A nanobody against a RelE/ParE family toxin

The target is a bacterial toxin of the RelE/ParE family, from a type II toxin-antitoxin system.

Target sequence: MQIQFITPASQEFLAAIDFYEAQAPGLGEEFIFDVEGSLKLLADFPNLGSRGPAGTRRIHLHRFPYSLVYRFETDLLWIIAVEHQRRRPGFWMDRV

Starting nanobody, numbered sequentially along the chain: EVQLVESGGGLVQAGGSLRLSCVASGITLIYARMAWYRQPPGNERDWVATIIRFFSLYADSVKGRFTVSRDNAKNTLYLQMNSLEPEDTATYYCWDSKNKIWGQGTLVTVSS

Modelled complex:
């Protein structure tokens, strides 16, 4: 299973890490661990996430108010967005 | 004191390959969020790649051609650059996101 982030999702991931680290030392790493745990779960169960538009699926992180919006194709898991729960739904639609 | 020292830059023909190294001291790389940036002549510094524990993230312009990696035993970050193009000509910098420390840079020149 290959996992890739499109560039906007990479930027969202990096920005969230910085945001949480600024809140408390080490909190950025806990966010990374939550994302890592979710990605490992999706590698085993790519259909676990709730269906969304344009063939995408969504899974909520365990500890943080974020979701991973993704698409699974063959052996490739594309991360389309690292979405804060308070963002407008579908803000990422022009990425697909 | 955190120090980052880049090396491995040089002149290479288009289509060639180069591997950059960034030797770190004063940090343990396995827990660090590290990045490569590049500054083309007369331009701003552009993000190239970031490595975080188990993930590598890439700018669109380098995806499929560049690979970031680290050797924890040597405390060294690498950037493997394949299929080089003249637009890859830049000074390449290693960046430690946590401590906000830049290396001195290493120049890569890609000739046509």
């Amino acid at each position: 299973m290959q996992i890739q982030f499109i560039t906007p999702a990479s930027q969202e991931f990096l920005a969230a890490i910085d945001f949480y680290e600024a809140q408390a030392p080490g909190l950025g790493e806990e966010f990374i661990f939550d994302v890592e745990g979710s990605l490992k779960l999706l590698a085993d169960f790519p259909n676990l996430g709730s269906r969304g538009p344009a063939g995408t699926r969504r899974i909520h992180l365990h500890r943080f108010p974020y979701s991973l919006v993704y698409r699974f194709e063959t052996d490739l898991l594309w991360i389309i967005a690292v979405e804060h729960q308070r963002r407008r739904p579908g803000f990422w639609m022009d990425r697909v | 004191e955190v120090q980052l020292v880049e090396s491995g830059g040089g002149l290479v023909q288009a289509g060639g390959s180069l591997r950059l190294s960034c030797v770190a001291s004063g940090i343990t790389l396995i827990y660090a969020r590290m990045a490569w940036y590049r500054q083309p002549p007369g331009n701003e510094r552009d993000w190239v790649a970031t490595i975080i524990r188990f993930f590598s993230l890439y700018a669109d312009s380098v995806k499929g051609r560049f690979t970031v990696s680290r050797d924890n035993a040597k405390n060294t970050l690498y950037l493997q650059m394949n299929s080089l193009e003249p637009e890859d000509t830049a000074t390449y910098y290693c960046w430690d996101s946590k401590n906000k420390i830049w290396g001195q840079g290493t120049l890569v020149t890609v000739s046509s």

All structures and binding effects described here are computed, with designs compared by a model's score for the interface, and none is measured.

The first step takes the starting nanobody as the reference and changes Y to P at position 31, T to K at 50, F to L at 54 and L to G at 57. The predicted effect is strongly negative. In the reference, CDR2 residues T50 and L57 both rest on the target's L14, L57 also covers target F5 and S10, and F54 lies against target E36. The variant has no reliable pose. Putting a charge beside L14 while removing the leucine side chain plausibly spoils a hydrophobic patch, but no mutation can be singled out.

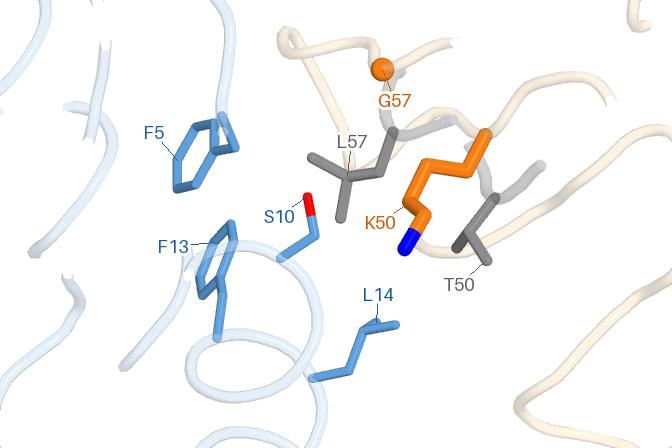
L to G at 57 and T to K at 50 near target F5, S10, F13 and L14, with old side chains gray, new ones orange and target residues blue. The close-ups each come from a single predicted structure, whose polar contacts are dashed; the text follows the consensus of the predictions, so the two can differ.

Changing L to V at position 57 alone is predicted to be harmful. Valine still meets the target's F5 and S10 but no longer reaches L14. Both side chains are nonpolar, so the loss of reach is the likely cause, and leucine stays.

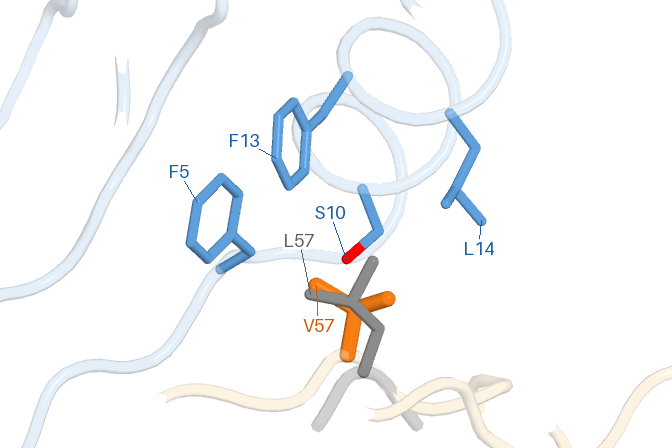
L to V at 57, with target F5, S10, F13 and L14.

The next step, Y to W at position 58, is predicted to be harmless. Either ring only grazes the target's T7, so the larger one finds little extra surface to bury. The reference is unchanged.

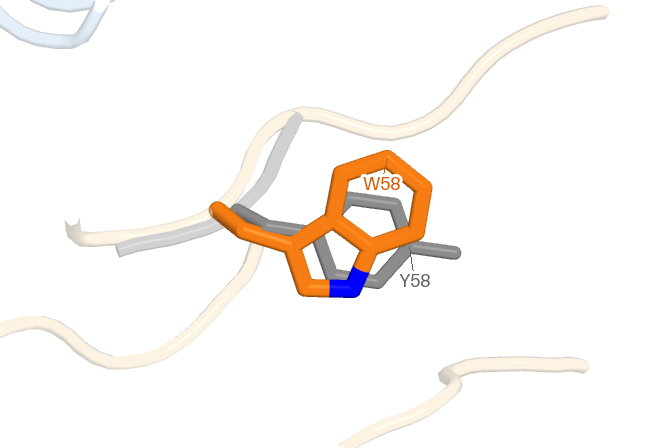
Y to W at 58, with no target residue near enough to draw.

With F to Q at position 54, the design is superior by the score. Phenylalanine presses on the target's E36, whereas glutamine only brushes it. A polar amide may be a better neighbour for a carboxylate than a nonpolar ring, even with less contact. This variant becomes the reference.

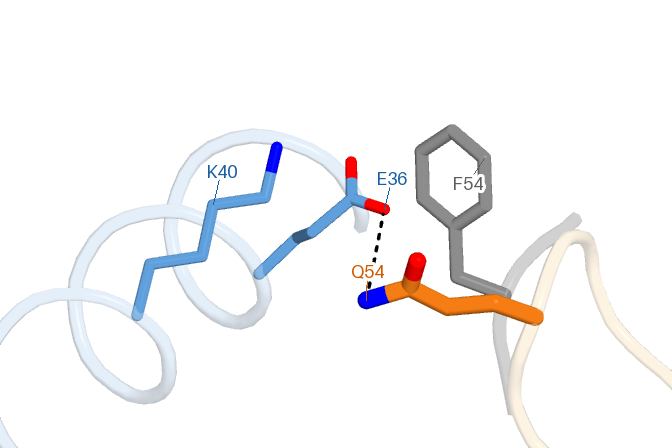
F to Q at 54, with target E36 and K40.

For R to L at position 33, in CDR1, the predicted effect is negative. Arginine lies against the target's I17 and forms a salt bridge with its D18. Leucine keeps the nonpolar contact but cannot pair with the acid, which probably explains the loss. Closer packing of the binder's Q54 on target E36 does not compensate, and arginine is retained.

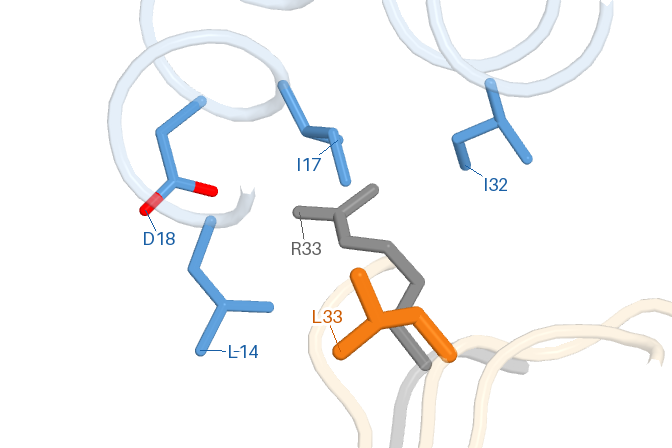
R to L at 33, with target L14, I17, D18 and I32.

Changing I to V at position 52, in CDR2, is predicted to be helpful. Isoleucine packs against the target's I32, while the shorter valine makes only glancing contact. The contacts do not explain the gain, but V52 enters the reference.

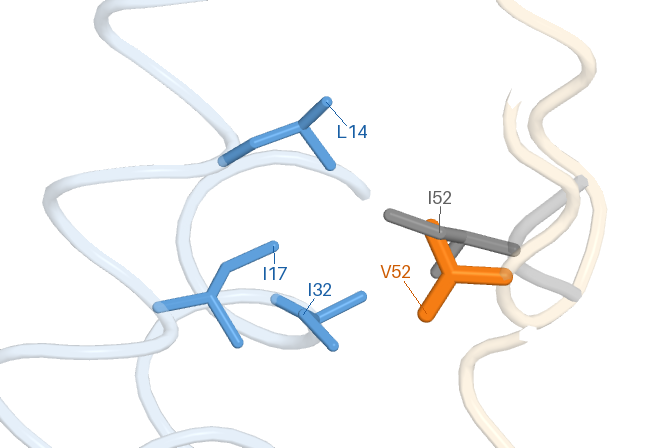
I to V at 52, with target L14, I17 and I32.

The following step combines R to Q at position 33, Y to I at 58 and A to V at 59. The result is superior by the score. Glutamine gives up the salt bridge and only skims target L14, I17 and D18. The binder also loses a hydrogen bond from the position 58 backbone to target T7, along with R53's packing and Q54's hydrogen bond at target E36.

The gains lie in the framework, although the new I58 and V59 themselves touch the target only lightly. The binder's W47 now meets target T7, and its D60 packs on target I6 and hydrogen bonds to the T7 backbone. Better seating at this end may outweigh the losses, so the result does not show that glutamine is preferred at 33. All three mutations are carried forward.

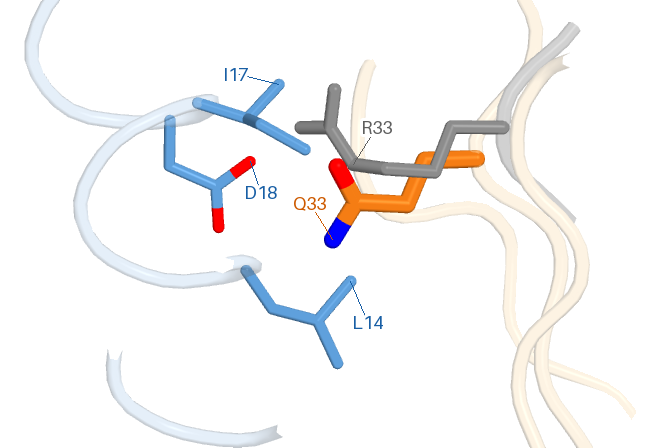
R to Q at 33, with target L14, I17 and D18.

In CDR3, S to A at position 97 is predicted to be harmless. Serine is at the fringe of the target's D18 and alanine makes no lasting contact, while the binder's Q54 settles against target E36. The hydroxyl seems to contribute little, and the reference stands.

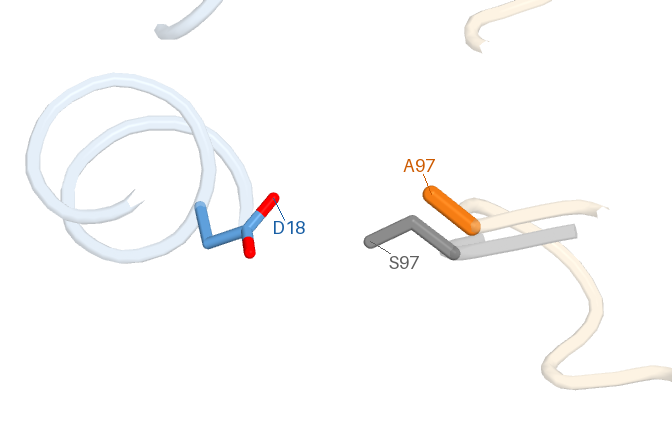
S to A at 97, with target D18.

The predicted effect of F to I at position 55 is neutral. Phenylalanine fills a mostly hydrophobic site formed by target F5, F13, I32, E36 and L39. Isoleucine meets all of these except I32, which the binder's V52 takes up. Binder R53 regains its packing on target E36, and W47 loses target T7. The site appears not to require an aromatic ring, though the reference keeps F55.

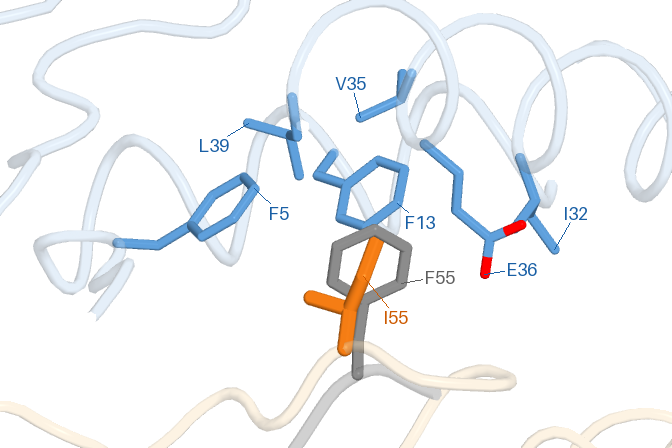
F to I at 55, with target F5, F13, I32, V35, E36 and L39.

A step from V to H at position 59 leaves the design level by the score. Histidine lies more fully against the target's T7 than valine does, yet the added contact brings no predicted benefit. Valine remains.

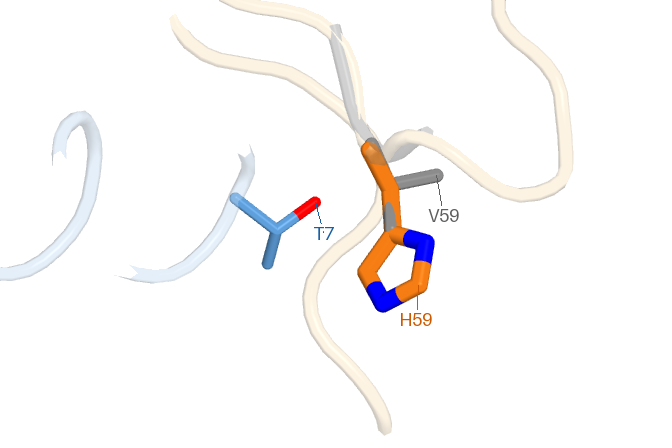
V to H at 59, with target T7.

Replacing Y with S at position 31 is predicted to be harmless. Neither side chain holds a steady contact with the target, which probably explains why so large a change in size matters so little. The mutation is not adopted.

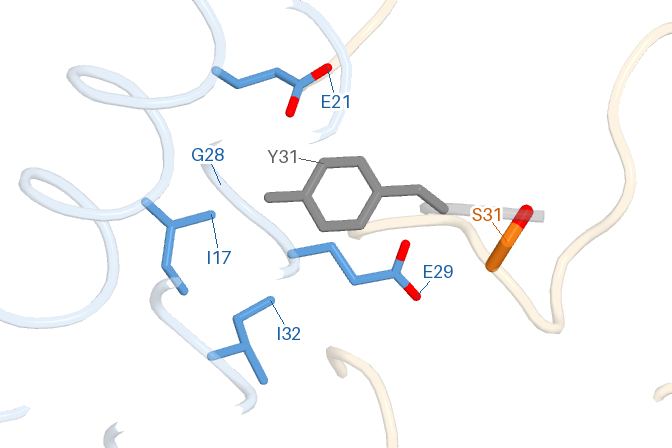
Y to S at 31, with target I17, E21, G28, E29 and I32.

The next step changes Y to F at position 31, Q to R at 33, V to M at 52 and F to I at 55. Together they are predicted to be helpful. Arginine recovers its packing on target I17 and its salt bridge with D18. Where valine only skirted target L14, I17 and I32, the long, flexible methionine packs against them and reaches F13 as well. I55 holds target F13, E36 and L39 but lets go of F5 and I32, and F31 just touches target E29.

Elsewhere, binder R53 packs on target E36 and Q54 makes a backbone hydrogen bond with it, while W47 leaves target T7. Since I55 was neutral alone and position 31 is peripheral, R33 and M52 are the likeliest contributors, although this step isolates neither. The variant becomes the reference.

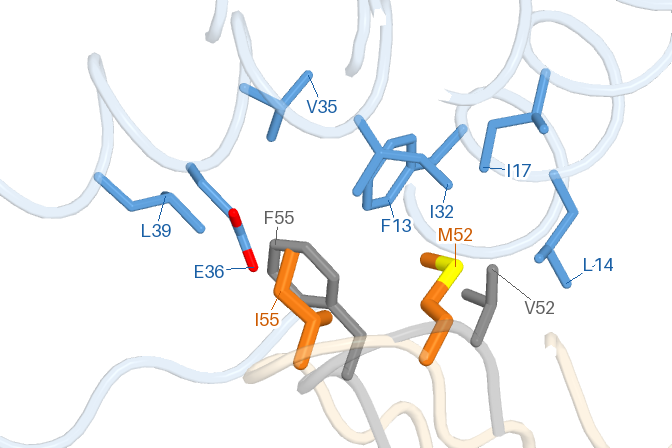
F to I at 55 and V to M at 52, with target F13, L14, I17, I32, V35, E36 and L39.

M to W at position 52 makes the design far inferior by the score. Tryptophan loses target F13, L14 and I17 and lies against E29 and I32 instead. The binder's R53 also comes off target I32, and Q54 loses its backbone hydrogen bond to target E36. The rigid indole is probably too bulky for the space methionine occupies, so M52 stays.

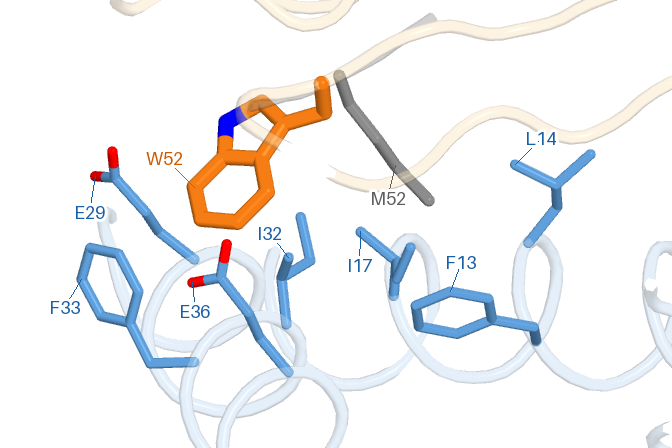
M to W at 52, with target F13, L14, I17, E29, I32, F33 and E36.

Changing Q to K at position 54, I to W at 55 and L to I at 57 has a strongly negative predicted effect. In the reference these residues span the target from E36 and L39 to F5, S10, F13 and L14, but the variant cannot be placed with confidence. Tryptophan may crowd its site, and isoleucine branches close to the backbone, as the unfavorable valine at 57 does. These remain guesses, and none of the mutations is kept.

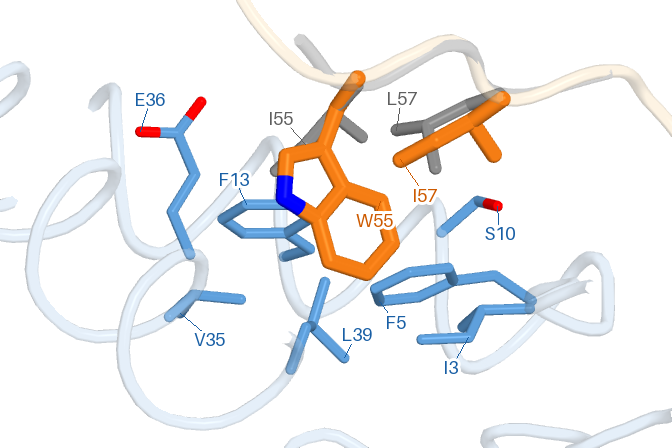
I to W at 55 and L to I at 57, overlaid on the reference pose, with target I3, F5, S10, F13, V35, E36 and L39.

Another step changes R to P at position 33, R to N at 53, I to L at 55 and L to I at 57. It is predicted to be very harmful, and no dependable pose emerges. The binder gives up the arginines that pair with target D18 and E36, of which R53 also lies along target I32 and F33. Losing both is a plausible cause, though proline's backbone constraint or the reshaped hydrophobic residues could contribute. The reference is kept.

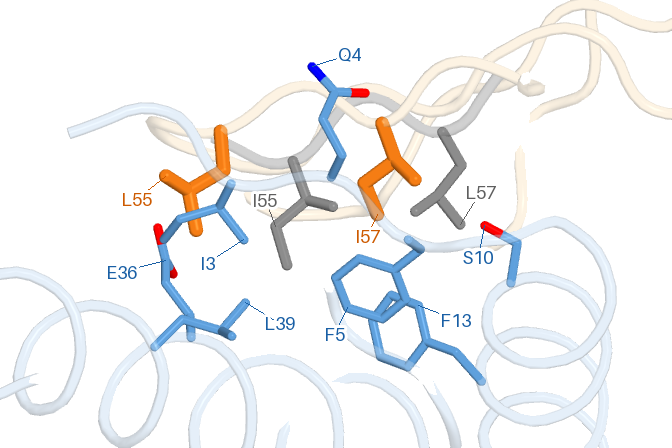
L to I at 57 and I to L at 55, with target I3, Q4, F5, S10, F13, E36 and L39.

With M to Y at position 52, R to L at 53 and I to K at 55, the design is markedly inferior by the score. The nanobody adopts a different pose, in which L53 sits on target L14, I17 and I32, with no salt bridge to E36. Y52 hardly meets target I32, and K55 has no stable contact. A bulky ring, a lost charge pair and a charge in a largely nonpolar site could each disfavor the original arrangement, and the variant is set aside.

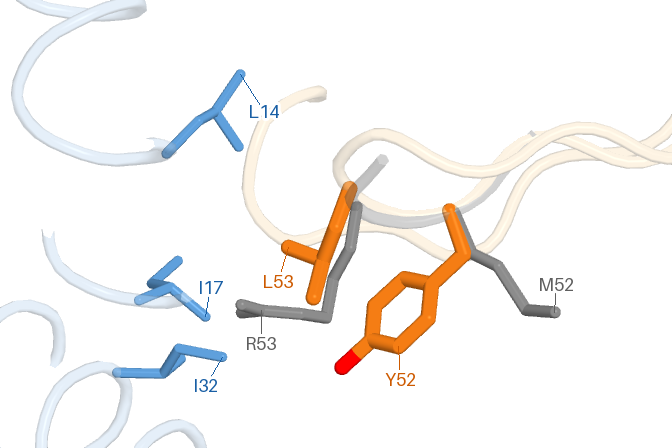
R to L at 53 and M to Y at 52, with the old binder laid onto the new pose and target L14, I17 and I32 drawn.

R to A at position 33 is predicted to be strongly harmful. Alanine reaches neither target I17 nor D18. The loss spreads to CDR2, where M52 leaves target L14 and R53 no longer packs on target I32 or E36, although Q54 gains packing on E36. Arginine thus appears to steady the neighbouring loop as well as supply a charge, and it stays.

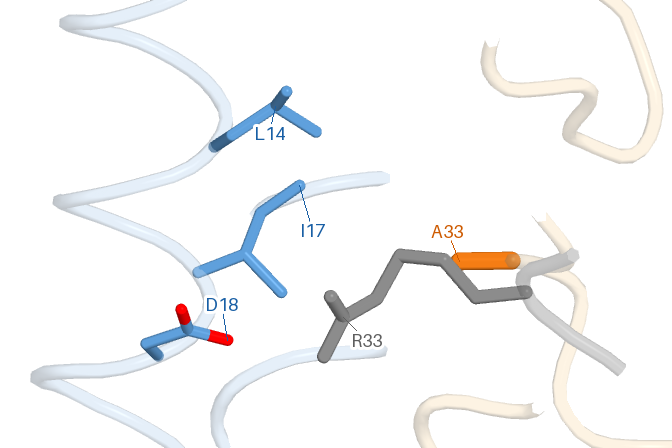
R to A at 33, with target L14, I17 and D18.

For T to P at position 50, L to Y at 57, I to Y at 58 and V to R at 59, the predicted effect is strongly negative. The reference uses this stretch to cover the target's F5, T7, S10, F13 and L14, while the variant yields no trustworthy pose. Proline may distort the strand and tyrosine may overfill the site of L57, but their effects cannot be separated. The reference stands.

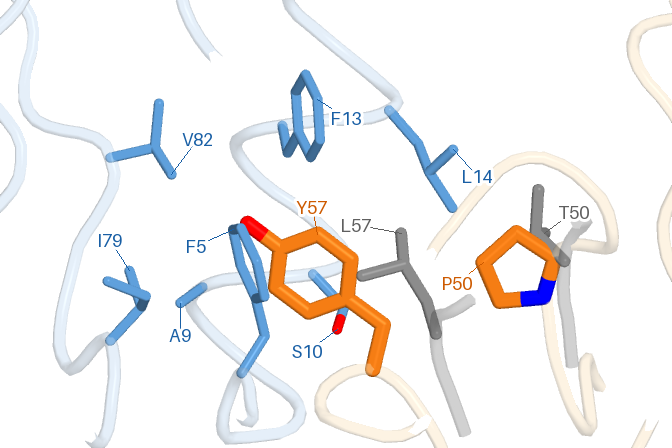
L to Y at 57 and T to P at 50, overlaid on the reference pose, with target F5, A9, S10, F13, L14, I79 and V82.

The best design is therefore the one from the step that introduced M52. It differs from the start by F31, M52, Q54, I55, I58 and V59, is far superior to it by the score, and has a confidently predicted interface.

Final nanobody: EVQLVESGGGLVQAGGSLRLSCVASGITLIFARMAWYRQPPGNERDWVATIMRQISLIVDSVKGRFTVSRDNAKNTLYLQMNSLEPEDTATYYCWDSKNKIWGQGTLVTVSS

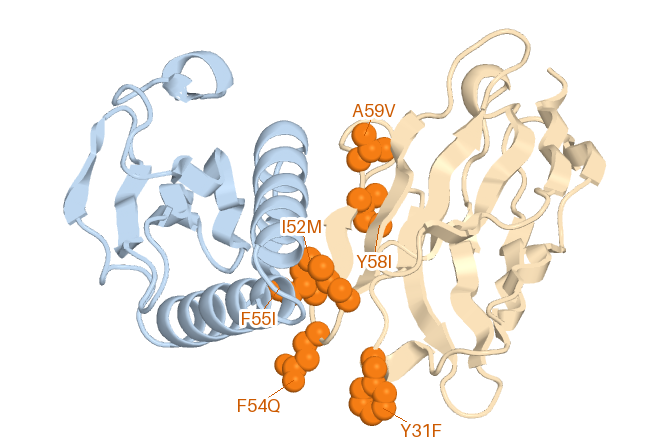
The final complex, with the target pale blue, the binder pale orange and side chains that differ from the start as orange spheres.

On this target, the predictions favor covering the hydrophobic helical surface of F13, L14, I17, I32 and L39 with medium-sized nonpolar side chains, mostly from CDR2. Methionine suits binder position 52, isoleucine or phenylalanine suits 55, and leucine suits 57, with W47 and T50 also resting on target L14. Around this core they favor arginines at binder positions 33 and 53, which lie along nonpolar surface and pair with target D18 and E36, and glutamine over phenylalanine at 54. Framework residues D60 and K63 hydrogen bond to target T7 and the F5 backbone, though neither was varied. Binder positions 31, 58, 59 and 97 tolerate the single mutations tried.

The predictions disfavor tryptophan at 52, shortening 57 to valine, and leucine or alanine in place of R33. Prolines at 33 or 50, lysines at 50 or 55, oversized rings at 55 or 57 and the loss of R53 also look risky, but that evidence comes only from combined mutations.